Student: What surface of the target does the binder cover?

Tutor: An exposed strand edge and the neighbouring patch of methionine, leucine and aromatic side chains on mycobacterial precorrin-6A synthase (deacetylating). All structures and outcomes here are model predictions, untested by experiment.

Student: Here is the target: MQALTARHRIPLNDVGEPVLITTGRQLRERGLTGSAVVMLDADCAFRGCPPQTRIWWGAYLGTEHELLVAGTVGEVGARIVELRAEARARHGWIMDTYLLRAAE

And the starting 92-residue minibinder: GEDALIAIIQNAAQKAHEIKQEADDDDDKDEEIEDVFLKAFKQIVKLYSGEIDGVVDDDGFEVTLNFNDPNDEKILTALAELRPAFYAALIQ

Modelled complex:
Amino acid sequence: MQALTARHRIPLNDVGEPVLITTGRQLRERGLTGSAVVMLDADCAFRGCPPQTRIWWGAYLGTEHELLVAGTVGEVGARIVELRAEARARHGWIMDTYLLRAAE
Amino acid sequence: GEDALIAIIQNAAQKAHEIKQEADDDDDKDEEIEDVFLKAFKQIVKLYSGEIDGVVDDDGFEVTLNFNDPNDEKILTALAELRPAFYAALIQ
Repeated sequence: MQALTARHRIPLNDVGEPVLITTGRQLRERGLTGSAVVMLDADCAFRGCPPQTRIWWGAYLGTEHELLVAGTVGEVGARIVELRAEARARHGWIMDTYLLRAAE
Repeated sequence: GEDALIAIIQNAAQKAHEIKQEADDDDDKDEEIEDVFLKAFKQIVKLYSGEIDGVVDDDGFEVTLNFNDPNDEKILTALAELRPAFYAALIQ
């Protein structure tokens, strides 16, 4: 999480606001209200969000295999799904983390 | 303390490695590995927090952490240690 925000240059703690941490399952069941960090997501639950939802996605954070993608779900969602599948095939497993912010 | 944190991380990494080494490679394997991480995360939250604001259960979790709270900062730091250990156990 901290590595995700540092690599994408998102100063989450600069505003002193609490950070909601959730899972892909909870995101699918409850939807997105505001901002959330999704730590566990086998099914790319961000795809259920509106296309203008902002996403900062990362995998293998802090390692030599680190992957980072940012944009809106509409712009980068398909790219993230493809990268996720390729990385999982290469490494045999993936744990990704992403920050979502609802569009204004 | 610190010895408890190290044990949590080492046990989770070892368990994830064992699951990764199973011959069966299906969707249940991924979910089992995620459950190991989630259990370790829940243990870390309990180690540093007297109260948890949010839902932490076997089906998933939601927790709100405040960077200005020293215990929540320790939890976030411990997560930063857990993830590389987990990745190292799984990428080999």

How do they meet?

Tutor: The binder's V63 and L65 pair backbones with the target's I21 and V19, while its second and third helices cover the target's M39, M95 and W93. Each trial mutates the best design so far, the template.

Student: The first trial is L79K. The binder's L79 rests on the target's M39. What happens?

Tutor: Predicted affinity is lower, and no reliable pose emerges. Burying a charge beside methionine is probably costly.

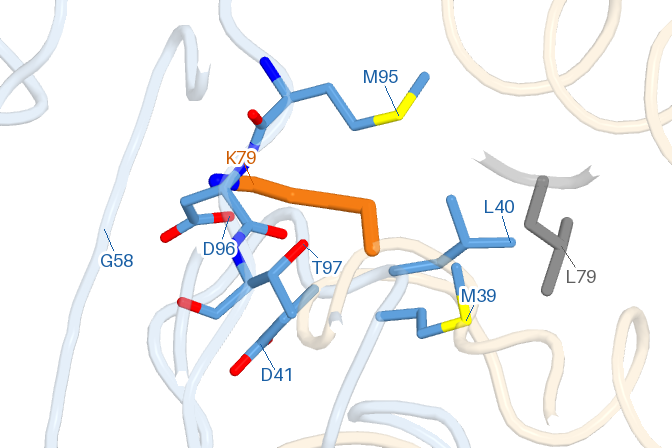
L79K overlaid on the template's pose near M39, M95 and T97, with the old side chain gray, the new one orange and target residues blue. Dashes in these pictures mark polar contacts in a single prediction; the text follows the consensus of the predictions, so the two can differ.

Student: What about E62K with L76I? E62 lies against the target's L20, T22 and Q26 and forms a salt bridge with R30; L76 grazes its I21.

Tutor: The pair lowers predicted affinity and leaves the placement uncertain. Lysine may repel R30, but neither mutation is isolated.

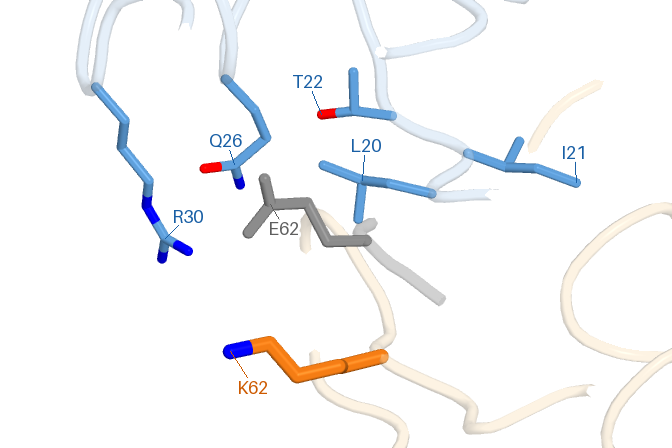
E62K overlaid on the template's pose near the target's L20, T22, Q26 and R30.

Student: And L65R with L79M? L65 pairs with the target's V19 and touches I21, while L79 meets M39.

Tutor: Predicted affinity falls, with no dependable pose. Arginine may suit that nonpolar strand surface poorly, though L79M could contribute.

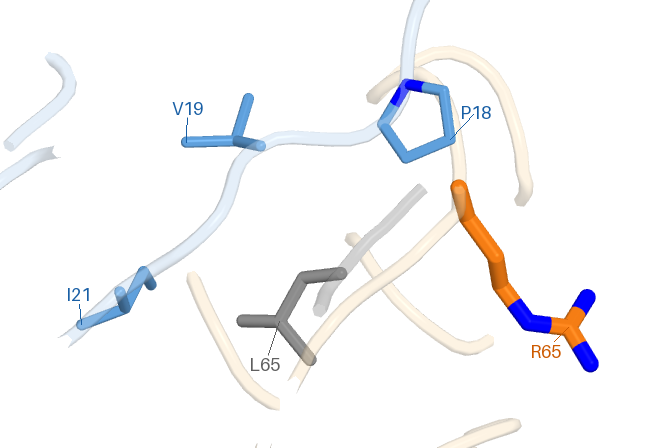
L65R overlaid on the template's pose beside the target's P18, V19 and I21.

Student: P84K changes a third-helix proline with no consistent target contact. Does it matter?

Tutor: Predicted affinity is higher, so this becomes the template. Lysine makes no lasting contact either; removing proline may steady the helix. The binder's F41 gains the target's M39, while R83 loses its hydrogen bond to T97 and F86 leaves M95.

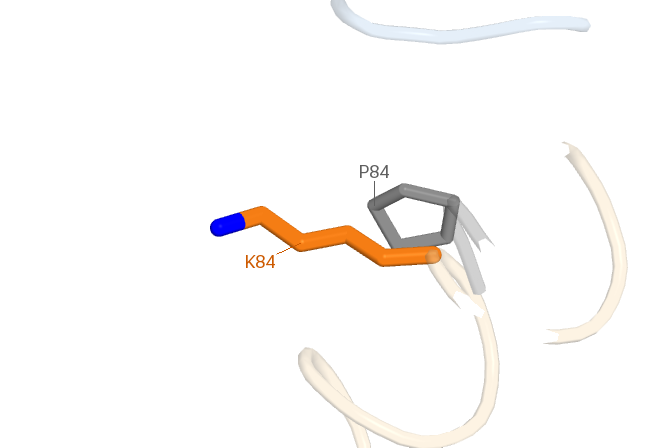
Close-up of P84K, with no target residue near enough to draw.

Student: How does L79H fare, replacing the leucine on the target's M39?

Tutor: Predicted affinity is about the same, and the template stays. Histidine still contacts M39, perhaps tolerated because, unlike lysine, it can be neutral.

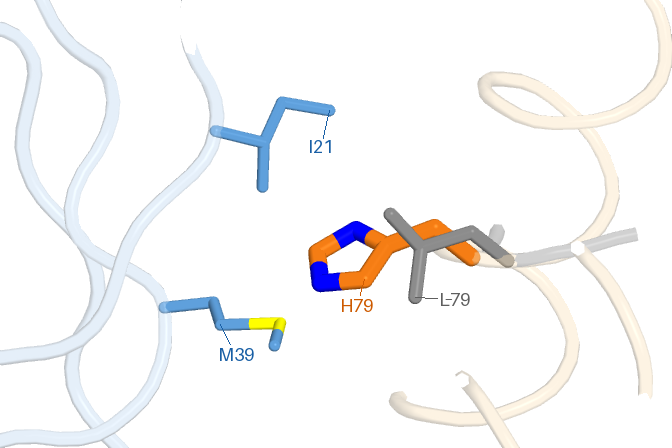
L79H beside the target's I21 and M39.

Student: Next come D30G, F61Y and E62F together. D30 and E62 form salt bridges with the target's R88 and R30, and F61 brushes the stretch around its T22.

Tutor: Predicted affinity comes out lower. Both bridges disappear, Y61 finds no stable contact, and F62 lies on the target's L20 and T22. The lost charge pairs may matter, but the effects are entangled.

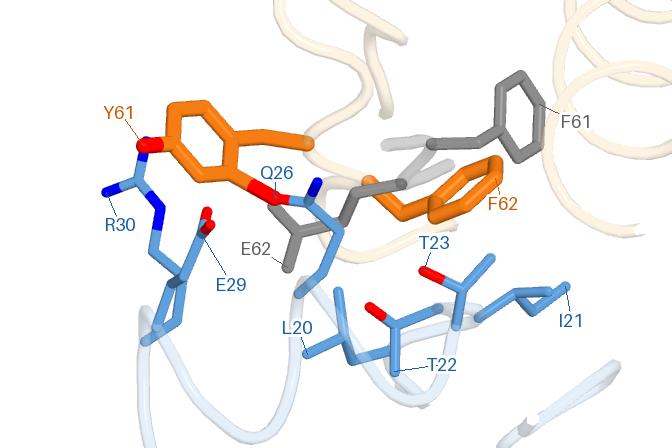
E62F and F61Y near the target's L20, T22, T23, Q26 and R30.

Student: And E62F alone, where glutamate touches the target's L20 and bridges to R30?

Tutor: That also gives lower predicted affinity. The ring reaches both residues but cannot hydrogen-bond, suggesting this spot prefers a polar group.

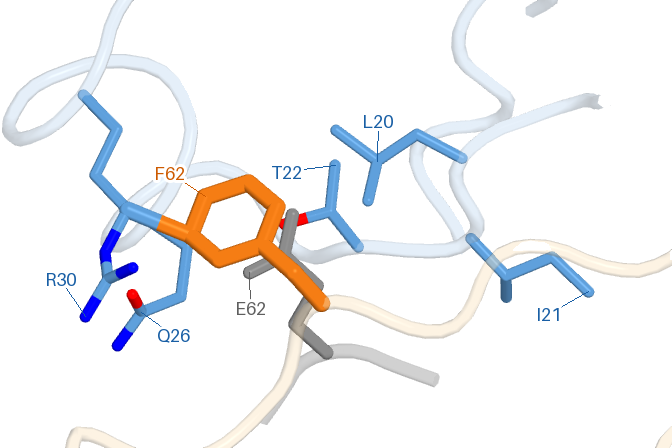
E62F with the target's L20, T22, Q26 and R30.

Student: What of A80L with Y87N? A80 has no regular partner; Y87 sits against the target's Y60 and W93 and hydrogen-bonds to Y60's backbone.

Tutor: Predicted affinity rises, and both mutations are kept. N87 retains those aromatic neighbours but bonds to the target's L61 backbone, while L80 has no firm contact. The pose shifts, bringing the binder's K20 onto the target's W93. The smaller asparagine may permit better seating, though neither mutation can take sole credit.

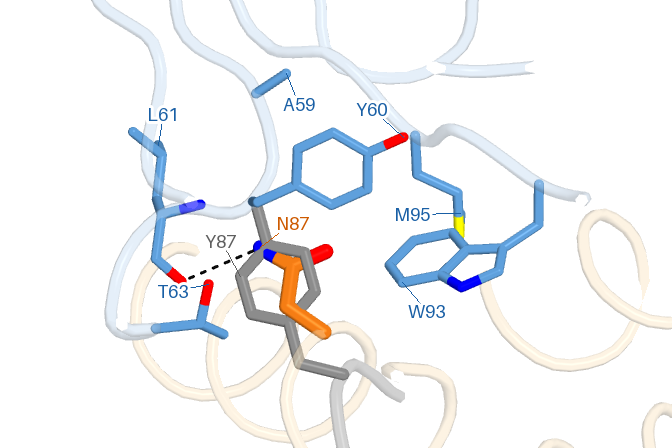
Y87N among the target's Y60, L61, T63 and W93.

Student: Then L90F? L90 contacts the target's W93 and makes a backbone hydrogen bond to it.

Tutor: Here predicted affinity is lower. F90 still touches W93, but that bond goes, as does the binder's K20 contact there. The larger ring may fit awkwardly in this template.

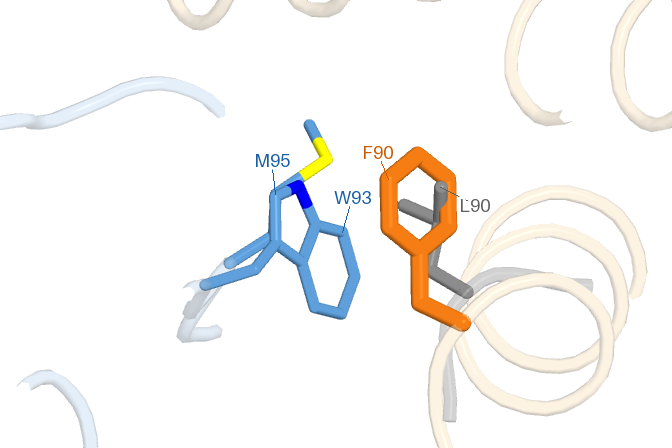
L90F beside the target's W93 and M95.

Student: What does E62N do? The glutamate now touches the target's L20 and Q26 and still bridges to R30.

Tutor: It gives higher predicted affinity and joins the template. Asparagine gives up the salt bridge and hydrogen-bonds to the target's T22. A short polar side chain apparently fits better, and negative charge is dispensable.

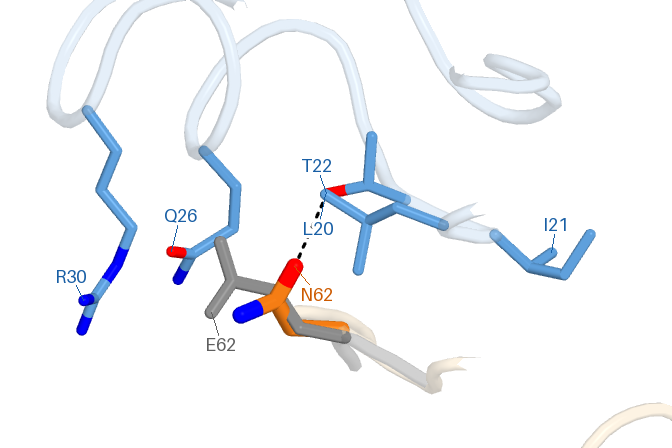
E62N near the target's L20, T22, Q26 and R30.

Student: And R83D? In this template R83 lies against the target's M39 and M95 and hydrogen-bonds to T97 and M39's backbone.

Tutor: Predicted affinity drops. Aspartate keeps contact with M39 but loses the bonds and M95. A short, charged acid probably suits this methionine-lined spot badly.

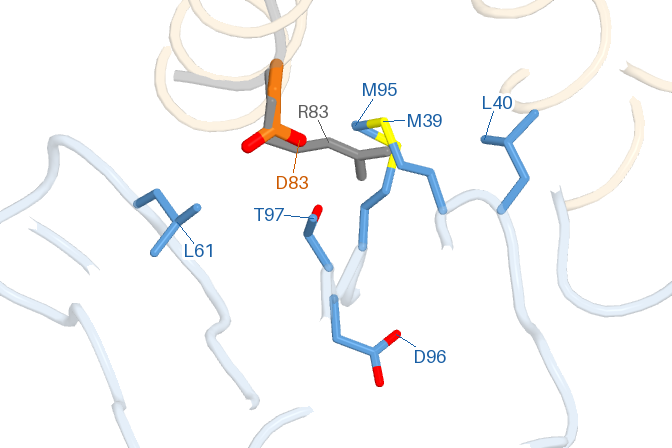
R83D facing the target's M39, M95, D96 and T97.

Student: A88F replaces an alanine that only skims the target's T63. Any effect?

Tutor: Predicted affinity is essentially unchanged, so alanine stays. The ring merely skims T63 too, adding bulk without real packing.

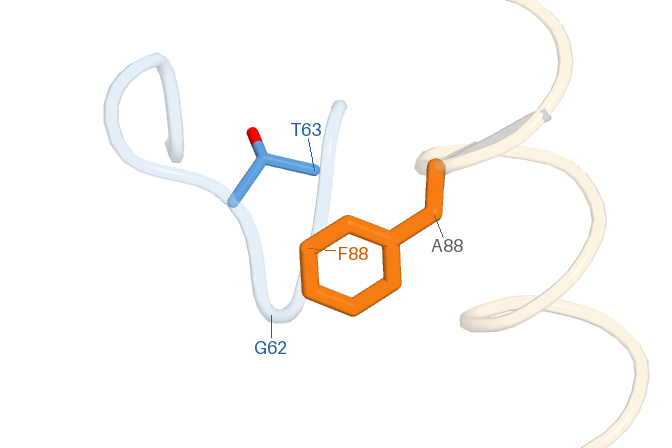
A88F near the target's G62 and T63.

Student: How about R83V with L90F, changing the arginine bonded to the target's M39 and T97 and the leucine on W93?

Tutor: Together they yield lower predicted affinity. V83 touches M39 and M95 without hydrogen bonds, and F90 loses the backbone bond to W93. Since L90F alone lost ground earlier, valine's share is unclear.

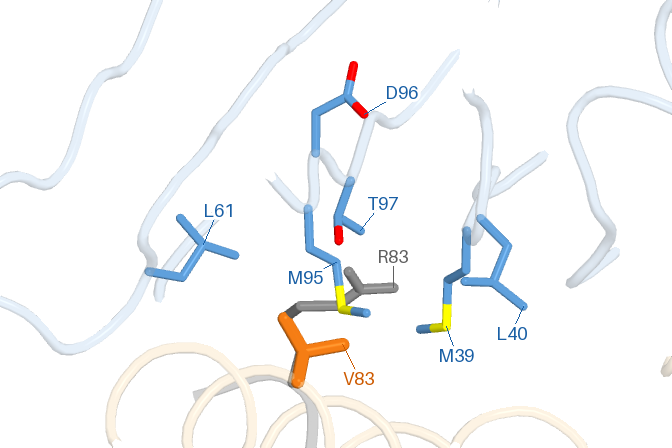
R83V near the target's M39, M95 and T97.

Student: Now L79H, R83H and I91F. L79 meets the target's M39, R83 spans M39, M95 and T97, and I91 nestles among Y60, H65, H91 and W93.

Tutor: Predicted affinity is higher, and all three carry forward. H79 stays on M39, H83 rests on T97 without arginine's hydrogen bonds, and F91 adds T63 to isoleucine's partners. Phenylalanine plausibly fills that aromatic pocket better. L79H alone was neutral earlier, but no trial isolates the other two.

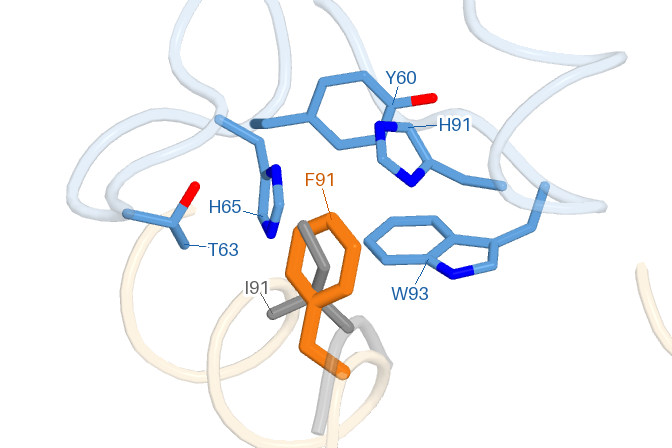
I91F among the target's Y60, T63, H65, H91 and W93.

Student: What does L90F do on this template, where L90 lies on the target's W93 and M95?

Tutor: Predicted affinity barely moves, and leucine stays. F90 trades M95 for the target's H91, while the binder's K20, N87 and F91 lose W93. Gains and losses may cancel, so this mutation's cost seems to depend on its surroundings.

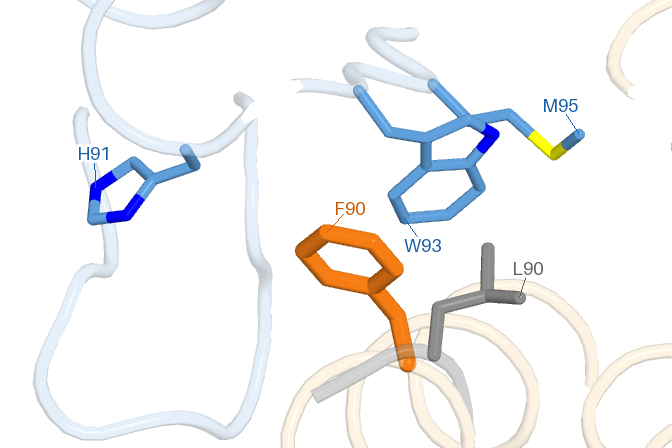
L90F with the target's H91, W93 and M95.

Student: And F37Y? F37 sits on the target's M39, L40 and M95.

Tutor: The result is lower predicted affinity, so phenylalanine remains. Tyrosine keeps the same partners, and its hydroxyl may be unwelcome among them. The binder's F61 also loses a backbone hydrogen bond to the target's T22.

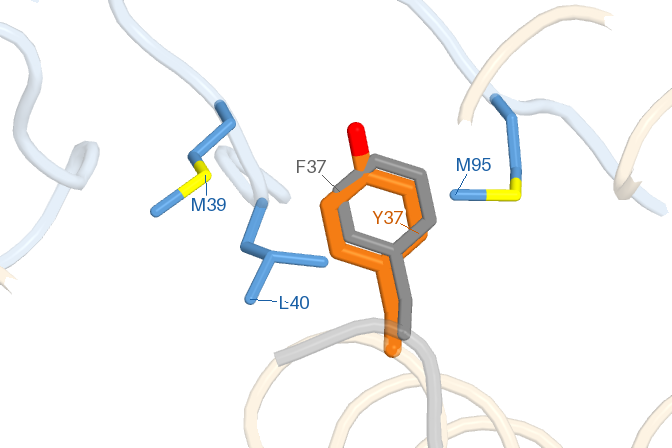
F37Y against the target's M39, L40 and M95.

Student: Which design is best overall?

Tutor: The one carrying E62N, L79H, A80L, R83H, P84K, Y87N and I91F: GEDALIAIIQNAAQKAHEIKQEADDDDDKDEEIEDVFLKAFKQIVKLYSGEIDGVVDDDGFNVTLNFNDPNDEKILTAHLELHKAFNAALFQ

Its predicted affinity is far higher than the start's, with a confidently modelled interface. L80 now reaches the target's A3, L4 and L61, and K84 touches its L61 and G62.

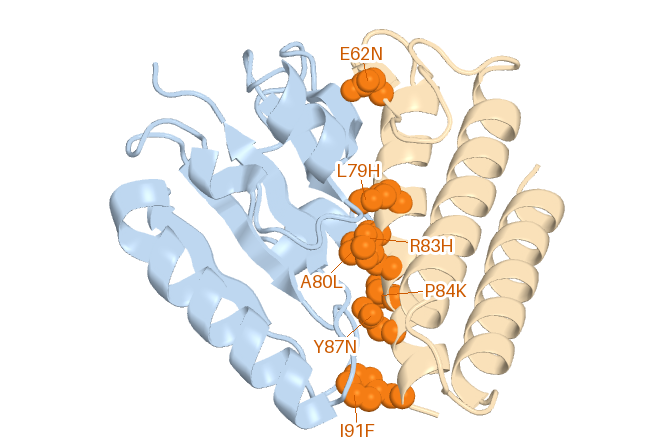
The final complex, target pale blue and binder pale orange, with side chains that differ from the start as orange spheres.

Student: So what does this target want from a binder?

Tutor: The predictions favor strand pairing from binder positions 63 and 65 to the target's I21 and V19, with a short polar residue at 62 for T22. The target's M39, L40 and M95 suit nonpolar cover from the binder's F37, F41 and F86, with leucine or histidine at 79. Around the target's Y60 and W93, the favored combination is the binder's N87, L90 and F91, while D30 retains its salt bridge to the target's R88.

In the binder, they argue against proline at 84, lysine at 79, aspartate at 83, phenylalanine at 62 and tyrosine at 37, and show no benefit from phenylalanine at 88 or 90.